User: What is the target, and where is the site?

Expert: It is a group II intron reverse transcriptase/maturase from Clostridioides difficile, possibly just one domain. The site is a largely helical surface with a short stretch of strand alongside.

User: The target sequence is: MSIPFKDKIEKFLFSNGIVKQRSDNGKLEPIHRPQLLNRTDLEIVTIYNAELRGICNYYGLASNFNKLIYFNYLMEYSCLKTLAGKHRSKVSKIRAMYKDGTG

The starting antibody Fv is: VH: QVQLVQSGAEVKKPGSSVKVSCKASGGSFNDYAYSWVRQAPGQGLEWMGGITPTPDETNYAQKFQGRVTITADESTSTAYMELSSLRSEDTAVYYCARVHLWDVGDMFWGQGTLVTVSS VL: DIQMTQSPSSLSASVGDRVTITCRASQSIGSYLNWYQQKPGKAPKLLIYAASSLQSGVPSRFSGSGSGTDFTLTISSLQPEDFATYYCQQITILTWTFGQGTKVEIK

Modelled complex:
Amino acid sequence: MSIPFKDKIEKFLFSNGIVKQRSDNGKLEPIHRPQLLNRTDLEIVTIYNAELRGICNYYGLASNFNKLIYFNYLMEYSCLKTLAGKHRSKVSKIRAMYKDGTG
Amino acid sequence: QVQLVQSGAEVKKPGSSVKVSCKASGGSFNDYAYSWVRQAPGQGLEWMGGITPTPDETNYAQKFQGRVTITADESTSTAYMELSSLRSEDTAVYYCARVHLWDVGDMFWGQGTLVTVSS
Amino acid sequence: DIQMTQSPSSLSASVGDRVTITCRASQSIGSYLNWYQQKPGKAPKLLIYAASSLQSGVPSRFSGSGSGTDFTLTISSLQPEDFATYYCQQITILTWTFGQGTKVEIK
């Protein structure tokens, strides 16, 4: 499968503050979203899941969703960093705490 | 033309270290994540760890934590795996593999590197 | 950590048989599941990715199905070159987890 929607997905990620571009190597880095820090954990996870599903449906990527492991990774890691920021904790501890169901 | 070419076989003594290289050609080095997998004689496949290009972070299987170091050199398009404090049970074929960040079907494996640990 | 359990560990079959190998994840992995074929002395060969997508160059007698925790690799009519060991694998950017393998032998 080609990657015909990479640029569209990247625009979504940047415009919503999910990633930044690293100055030292130009690579994408998932970041926390400060505008979500006052939400409950469930609200934060629900927002990320709805965005992921919505972007895939909007661009007709539903059949390719399972091939986009990097998009899912960036969304999950941004969500974990947002939860870590909310709880003043590290991503590793948030991942351990929410092992059975958090994105 | 994607190729992963690994360094040659090595014979090591217990307690020493080995560093296996994996040179990638074809595609942009930074579009892929790299993993290391080993297989002891007659045994199954065992993931050791990998390096992601974003956020430029390594992750190791718990069994190897503290003994394995995985690095990458973008300028030479080469991934490395170093395993320290070698034991006889570390005798195995060591594979590198890479997966495209945007297409999991774009995956390629190196030819494997036999590492023999004997006294 | 996710654990992947294959069944059976080995099987004997004849050319032309339909072969089914199953793989169970200890928790839901969606469809992030690959199947590999490995012959002695060779690197694993990707057969199926994303649970059901056939890799380029792989014969159509191979198919994959399942999602969540239960996955199946099917060979519709076993050929002489299909005698090998098969592995399932859960894959994310962060971690890979392999099943223990299923050896398919000639009967």

How do I read the results?

Expert: Structures and binding outcomes all come from computation, not measurement. H: and L: mark the antibody's heavy and light chains, unprefixed residues are the target's, and numbering is sequential along each chain.

User: The starting design has no reliable pose, so its contacts are unknown. Is H:Trp102Leu, in CDR-H3, favourable for binding?

Expert: No, it is predicted to be unfavourable. The smaller side chain leaves the pose unresolved, so no contact explains why.

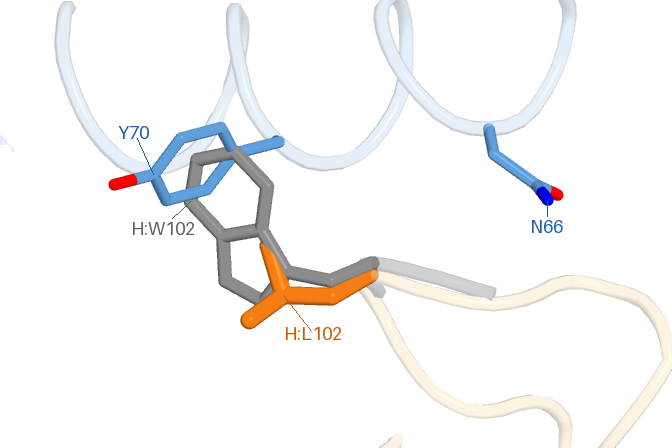
H:Trp102Leu near Asn66 and Tyr70, with the old binder laid onto the new pose, the old side chain gray, the new one orange and target residues blue. Throughout, dashed lines are the polar contacts of just the one model drawn; the text follows the consensus of the predictions, so the two can differ.

User: Could H:Thr54Arg, at an equally unplaced CDR-H2 position, cost the binder some grip?

Expert: Yes, the predicted grip loosens. There is still no dependable pose to show why, and the starting design stays.

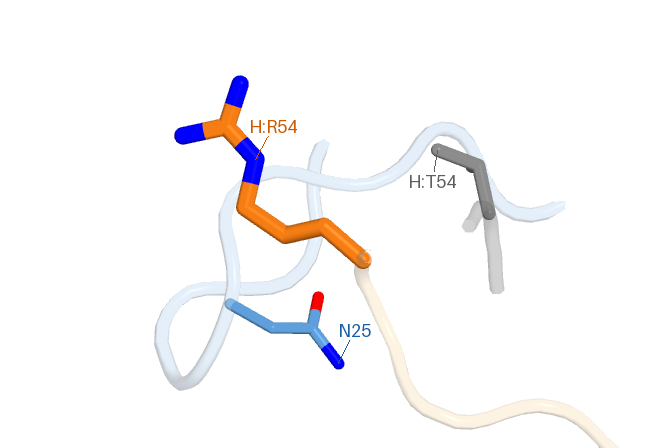
H:Thr54Arg near Asn25, with the old binder laid onto the new pose.

User: L:Ser31, in CDR-L1, has no known contacts either. Is L:Ser31Gly a downgrade?

Expert: No, it is a predicted upgrade and becomes the best design so far. A credible pose emerges, with L:Gly31 just grazing Phe65. So light a touch explains little, but glycine may let the loop settle closer.

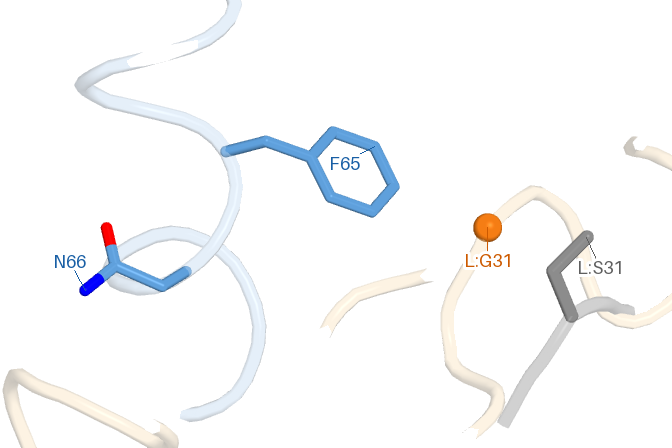
L:Ser31Gly beside Phe65 and Asn66.

User: Neighbouring L:Gly30 makes no consistent contact. Is L:Gly30Arg a gain or a loss?

Expert: Seemingly a wash in the predictions, so it is not kept. The arginine only brushes Phe65, suggesting a position at the rim of the interface.

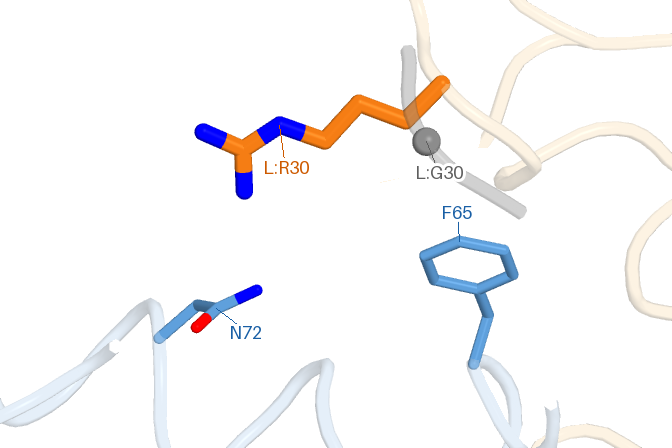
L:Gly30Arg with Phe65 and Asn72.

User: H:Asp103, in CDR-H3, hydrogen-bonds to Asn66. Is H:Asp103Gly a favourable change?

Expert: No, it is computed to be unfavourable, and the pose becomes uncertain. Glycine has no side chain to accept a hydrogen bond from the asparagine's amide, and it may also slacken the loop.

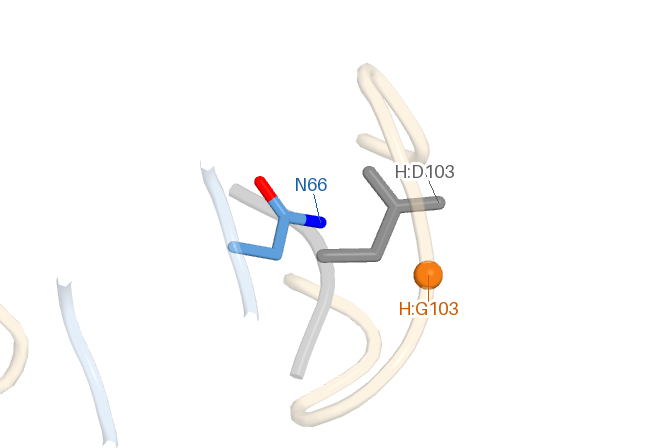
H:Asp103Gly beside Asn66.

User: L:Ile91, in CDR-L3, rests against Ile69. Could L:Ile91Phe weaken the grip?

Expert: Yes, the modelled grip loosens, and the binder has no clear placement. Both side chains are hydrophobic, so the trouble is probably shape: a broad ring may not fit where isoleucine does.

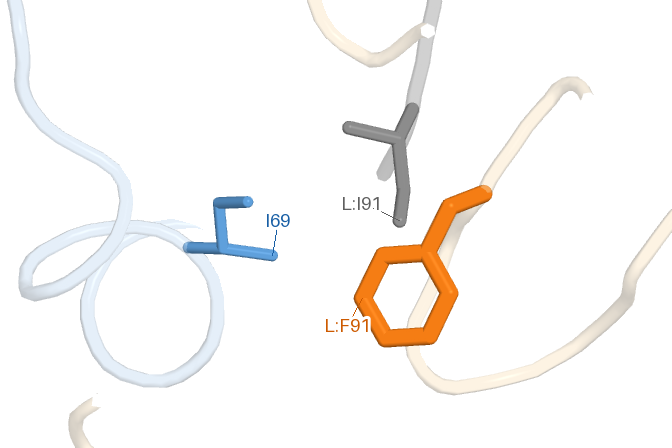
L:Ile91Phe beside Ile69.

User: Next, H:Pro53Leu, H:Thr54Gln and H:Leu101Tyr come together. H:Pro53 has no lasting contact, H:Thr54 lies against Lys27, and H:Leu101 against Tyr70. Is this design a downgrade?

Expert: No, it is a large predicted upgrade and the new best design so far. The H:Leu53 backbone hydrogen-bonds to Lys27. H:Gln54 still leans on Lys27 and adds hydrogen bonds to the Leu28 backbone and, through its own backbone, to Tyr70. H:Tyr101 packs against Tyr70.

Elsewhere, H:Asp56 gains a salt bridge with Lys27, while H:Asn30 loses its packing against Lys27 and L:Tyr32 against Asn72. CDR-H2 probably fits the strand better, but no single mutation can take the credit.

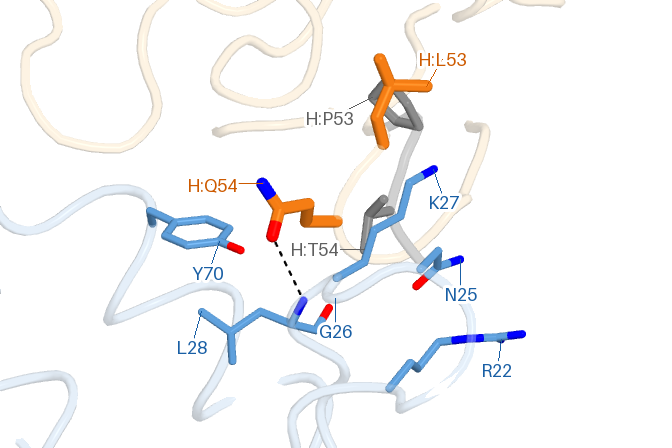
H:Thr54Gln and H:Pro53Leu with Lys27, Leu28 and Tyr70.

User: H:Asn30 skims Lys27. L:Tyr32 covers Phe65 and Ile69 and hydrogen-bonds to Asn72, while L:Ile93 nestles against Ile69, Tyr70 and Tyr73. Are H:Asn30Ile, L:Tyr32Asp and L:Ile93Phe together a gain or a loss?

Expert: A large predicted loss, with no trustworthy pose. Putting a charge on a hydrophobic patch and crowding a snug contact with a ring are both plausible causes, but the mutations' effects cannot be separated.

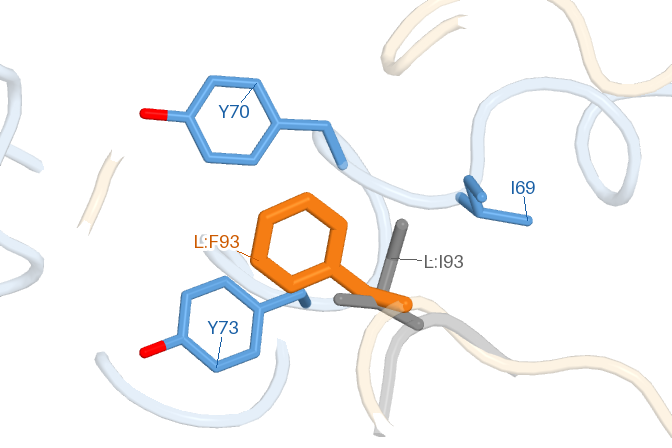
L:Ile93Phe with Ile69, Tyr70 and Tyr73.

User: L:Leu94, in CDR-L3, sits against Tyr73. Is L:Leu94Arg favourable?

Expert: Yes, it is predicted to be favourable, and it carries forward. The arginine packs against both Tyr73 and Arg95, despite the latter's like charge. H:Thr52 and H:Glu57 gain hydrogen bonds to Tyr73, H:Glu57 gives up its bond to Tyr77, and L:Tyr32 picks up Leu68. Arginine's long, flexible chain may preserve the packing while the surroundings rearrange, and the salt bridge from H:Glu57 to Arg95 may offset the repulsion.

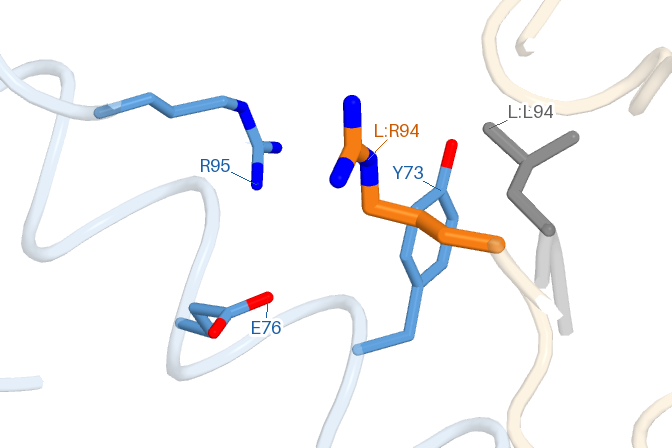
L:Leu94Arg with Tyr73, Glu76 and Arg95.

User: H:Tyr101 lies against Tyr70. Could H:Tyr101Asp cost some grip?

Expert: Yes, the predicted grip loosens greatly. Aspartate still touches Tyr70, but H:Val104 loses its backbone hydrogen bond with Asn66, and H:Pro55 parts from Glu29. A small charged group probably suits that aromatic surface less than tyrosine or leucine does.

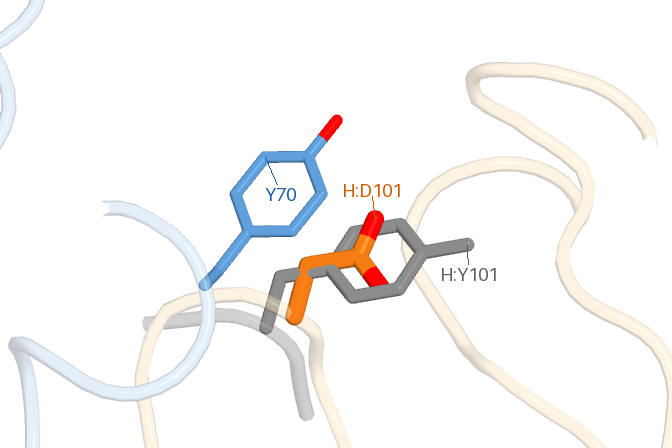
H:Tyr101Asp beside Tyr70.

User: H:Thr52 hydrogen-bonds to Tyr73, H:Trp102 spans Lys6, Ile9, Glu10 and Tyr70, and L:Ala50 touches Asn66. Is combining H:Thr52Lys, H:Trp102Phe and L:Ala50Phe a downgrade?

Expert: Yes, a steep predicted downgrade, leaving the placement unclear. Lysine and phenylalanine may overfill the spaces held by threonine and alanine, while the smaller ring at H:102 offers less surface. Any of these could be responsible.

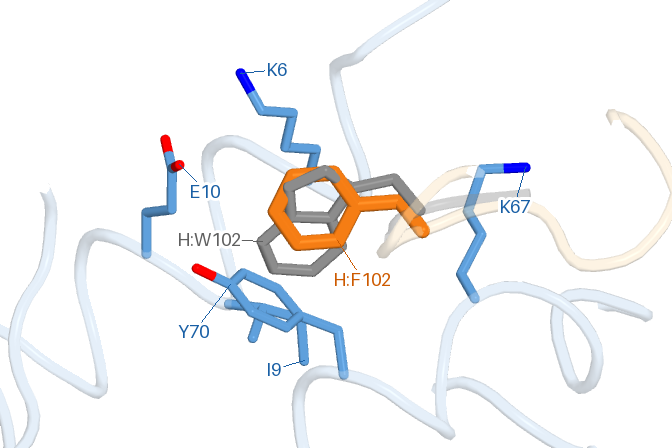
H:Trp102Phe with Lys6, Ile9, Glu10 and Tyr70, the variant laid onto the earlier design's pose.

User: L:Arg94 contacts Tyr73 and the like-charged Arg95. Is L:Arg94Tyr a gain or a loss?

Expert: A heavy loss in the predictions, and the pose is no longer reliable. Leucine and arginine both hold a pose here, so a rigid ring may be the wrong shape, even though it removes the charge conflict.

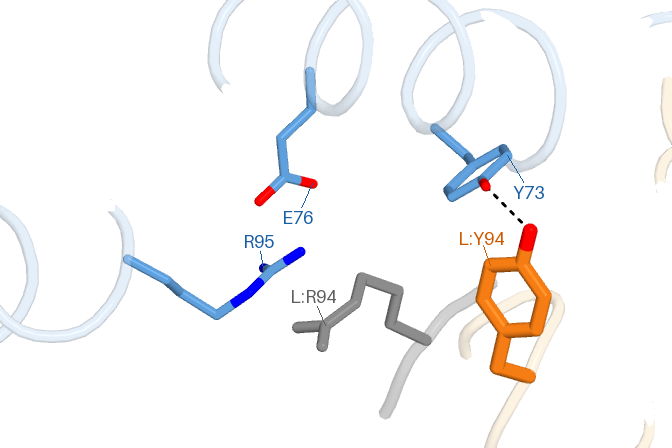
L:Arg94Tyr with Tyr73, Glu76 and Arg95.

User: Returning to H:Thr52 and its hydrogen bond with Tyr73, is H:Thr52His alone favourable?

Expert: No, it is predicted to be strongly unfavourable. Histidine keeps the bond and even packs against Tyr73, but H:Pro55 leaves Glu29, H:Glu57 leaves Tyr77, and H:Val104 loses its backbone bond with Asn66. The extra bulk probably displaces the binder, so a richer local contact can come at the expense of the wider fit.

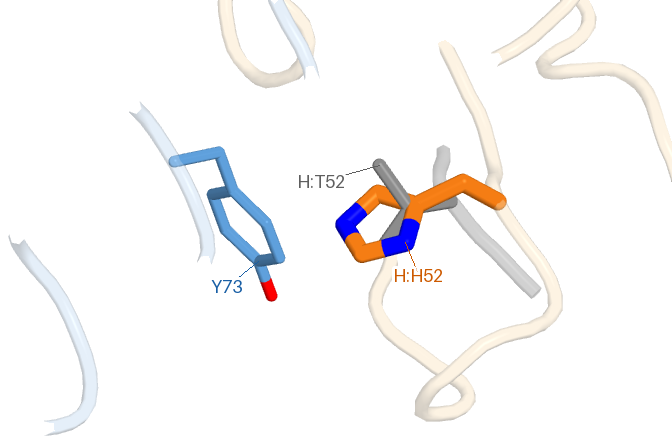
H:Thr52His beside Tyr73.

User: H:Pro55 tucks among Glu29, Pro30, Tyr73 and Tyr77. H:Glu57 hydrogen-bonds to Tyr73, touches Tyr77 and pairs with Arg95, while H:His100 has no stable contact. Could H:Pro55Tyr, H:Glu57Trp and H:His100Val together loosen the grip?

Expert: Yes, the modelled grip loosens sharply, and no convincing pose remains. Large rings may crowd CDR-H2, and tryptophan cannot form the salt bridge, though this design isolates neither effect and the valine may also matter.

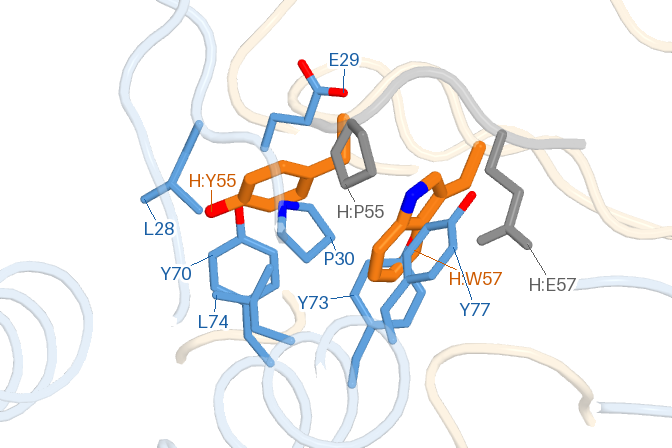
H:Pro55Tyr and H:Glu57Trp with Glu29, Pro30, Tyr73 and Tyr77, the variant laid onto the earlier design's pose.

User: H:Gln54 engages Lys27, Leu28 and Tyr70, H:Tyr101 meets Tyr70, and L:Arg94 meets Tyr73 and Arg95. Is H:Gln54Glu with the reversions H:Tyr101Leu and L:Arg94Leu a downgrade?

Expert: Yes, a predicted downgrade, although a pose survives. H:Glu54 keeps glutamine's contacts and adds packing against Leu28. H:Leu101 rests on Tyr70 and forms a backbone hydrogen bond with it, and L:Leu94 retains only Tyr73. L:Tyr32 gains hydrogen bonds to the backbone of Phe65 and Ile69.

However, H:Thr52 and H:Glu57 lose their bonds to Tyr73, the glutamate switching back to Tyr77, and H:Pro55 leaves Glu29. That largely undoes the rearrangement seen with L:Leu94Arg, so this reversion is a suspect, but the other mutations may contribute.

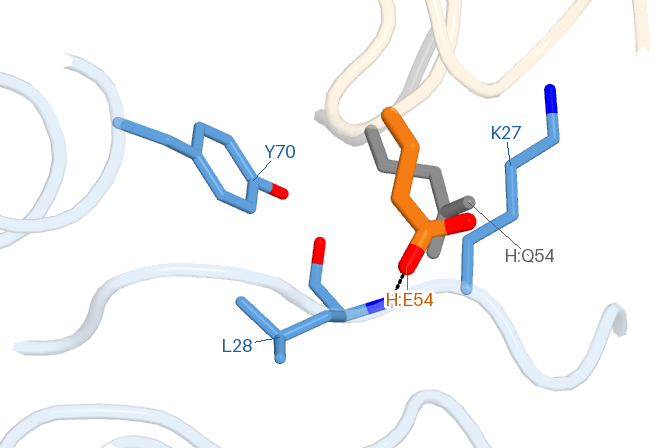
H:Gln54Glu with Lys27, Leu28 and Tyr70.

User: Which design is best overall?

Expert: The one carrying L:Ser31Gly, H:Pro53Leu, H:Thr54Gln, H:Leu101Tyr and L:Leu94Arg. It is predicted to bind far better than the start, with a confidently modelled interface.

Its sequence is: VH: QVQLVQSGAEVKKPGSSVKVSCKASGGSFNDYAYSWVRQAPGQGLEWMGGITLQPDETNYAQKFQGRVTITADESTSTAYMELSSLRSEDTAVYYCARVHYWDVGDMFWGQGTLVTVSS VL: DIQMTQSPSSLSASVGDRVTITCRASQSIGGYLNWYQQKPGKAPKLLIYAASSLQSGVPSRFSGSGSGTDFTLTISSLQPEDFATYYCQQITIRTWTFGQGTKVEIK

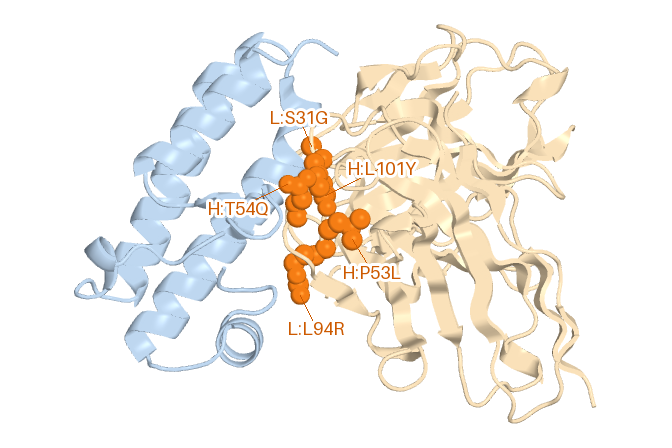
The whole final complex, with the target pale blue, the binder pale orange and side chains that differ from the start as orange spheres.

User: What does this target want from a binder?

Expert: The predictions favour hydrophobic cover over Ile69, Tyr70 and Tyr73, bordered by polar contacts. The cover comes from isoleucines at L:91 and L:93, tyrosines at L:32 and H:101, and H:Val104, with H:Trp102 reaching across to Lys6, Ile9 and Glu10. Asn66 takes hydrogen bonds from H:Asp103 and the H:Val104 backbone. Glycine is preferred to serine at L:31, and arginine to leucine or tyrosine at L:94.

In CDR-H2, they favour a small hydrogen-bonding threonine at H:52 for Tyr73, with H:Leu53, H:Gln54 and compact H:Pro55 along the strand. Acidic side chains meet the target's positive charges: H:Asp56 and framework H:Glu74 pair with Lys27, and H:Glu57 with Arg95. Several of these preferences rest only on modelled contacts or combined mutations.

The changes to avoid, on these predictions, are rings at H:52, L:91 or L:94, aspartate at H:101, shrinking H:Trp102, and removing the side chain of H:Asp103.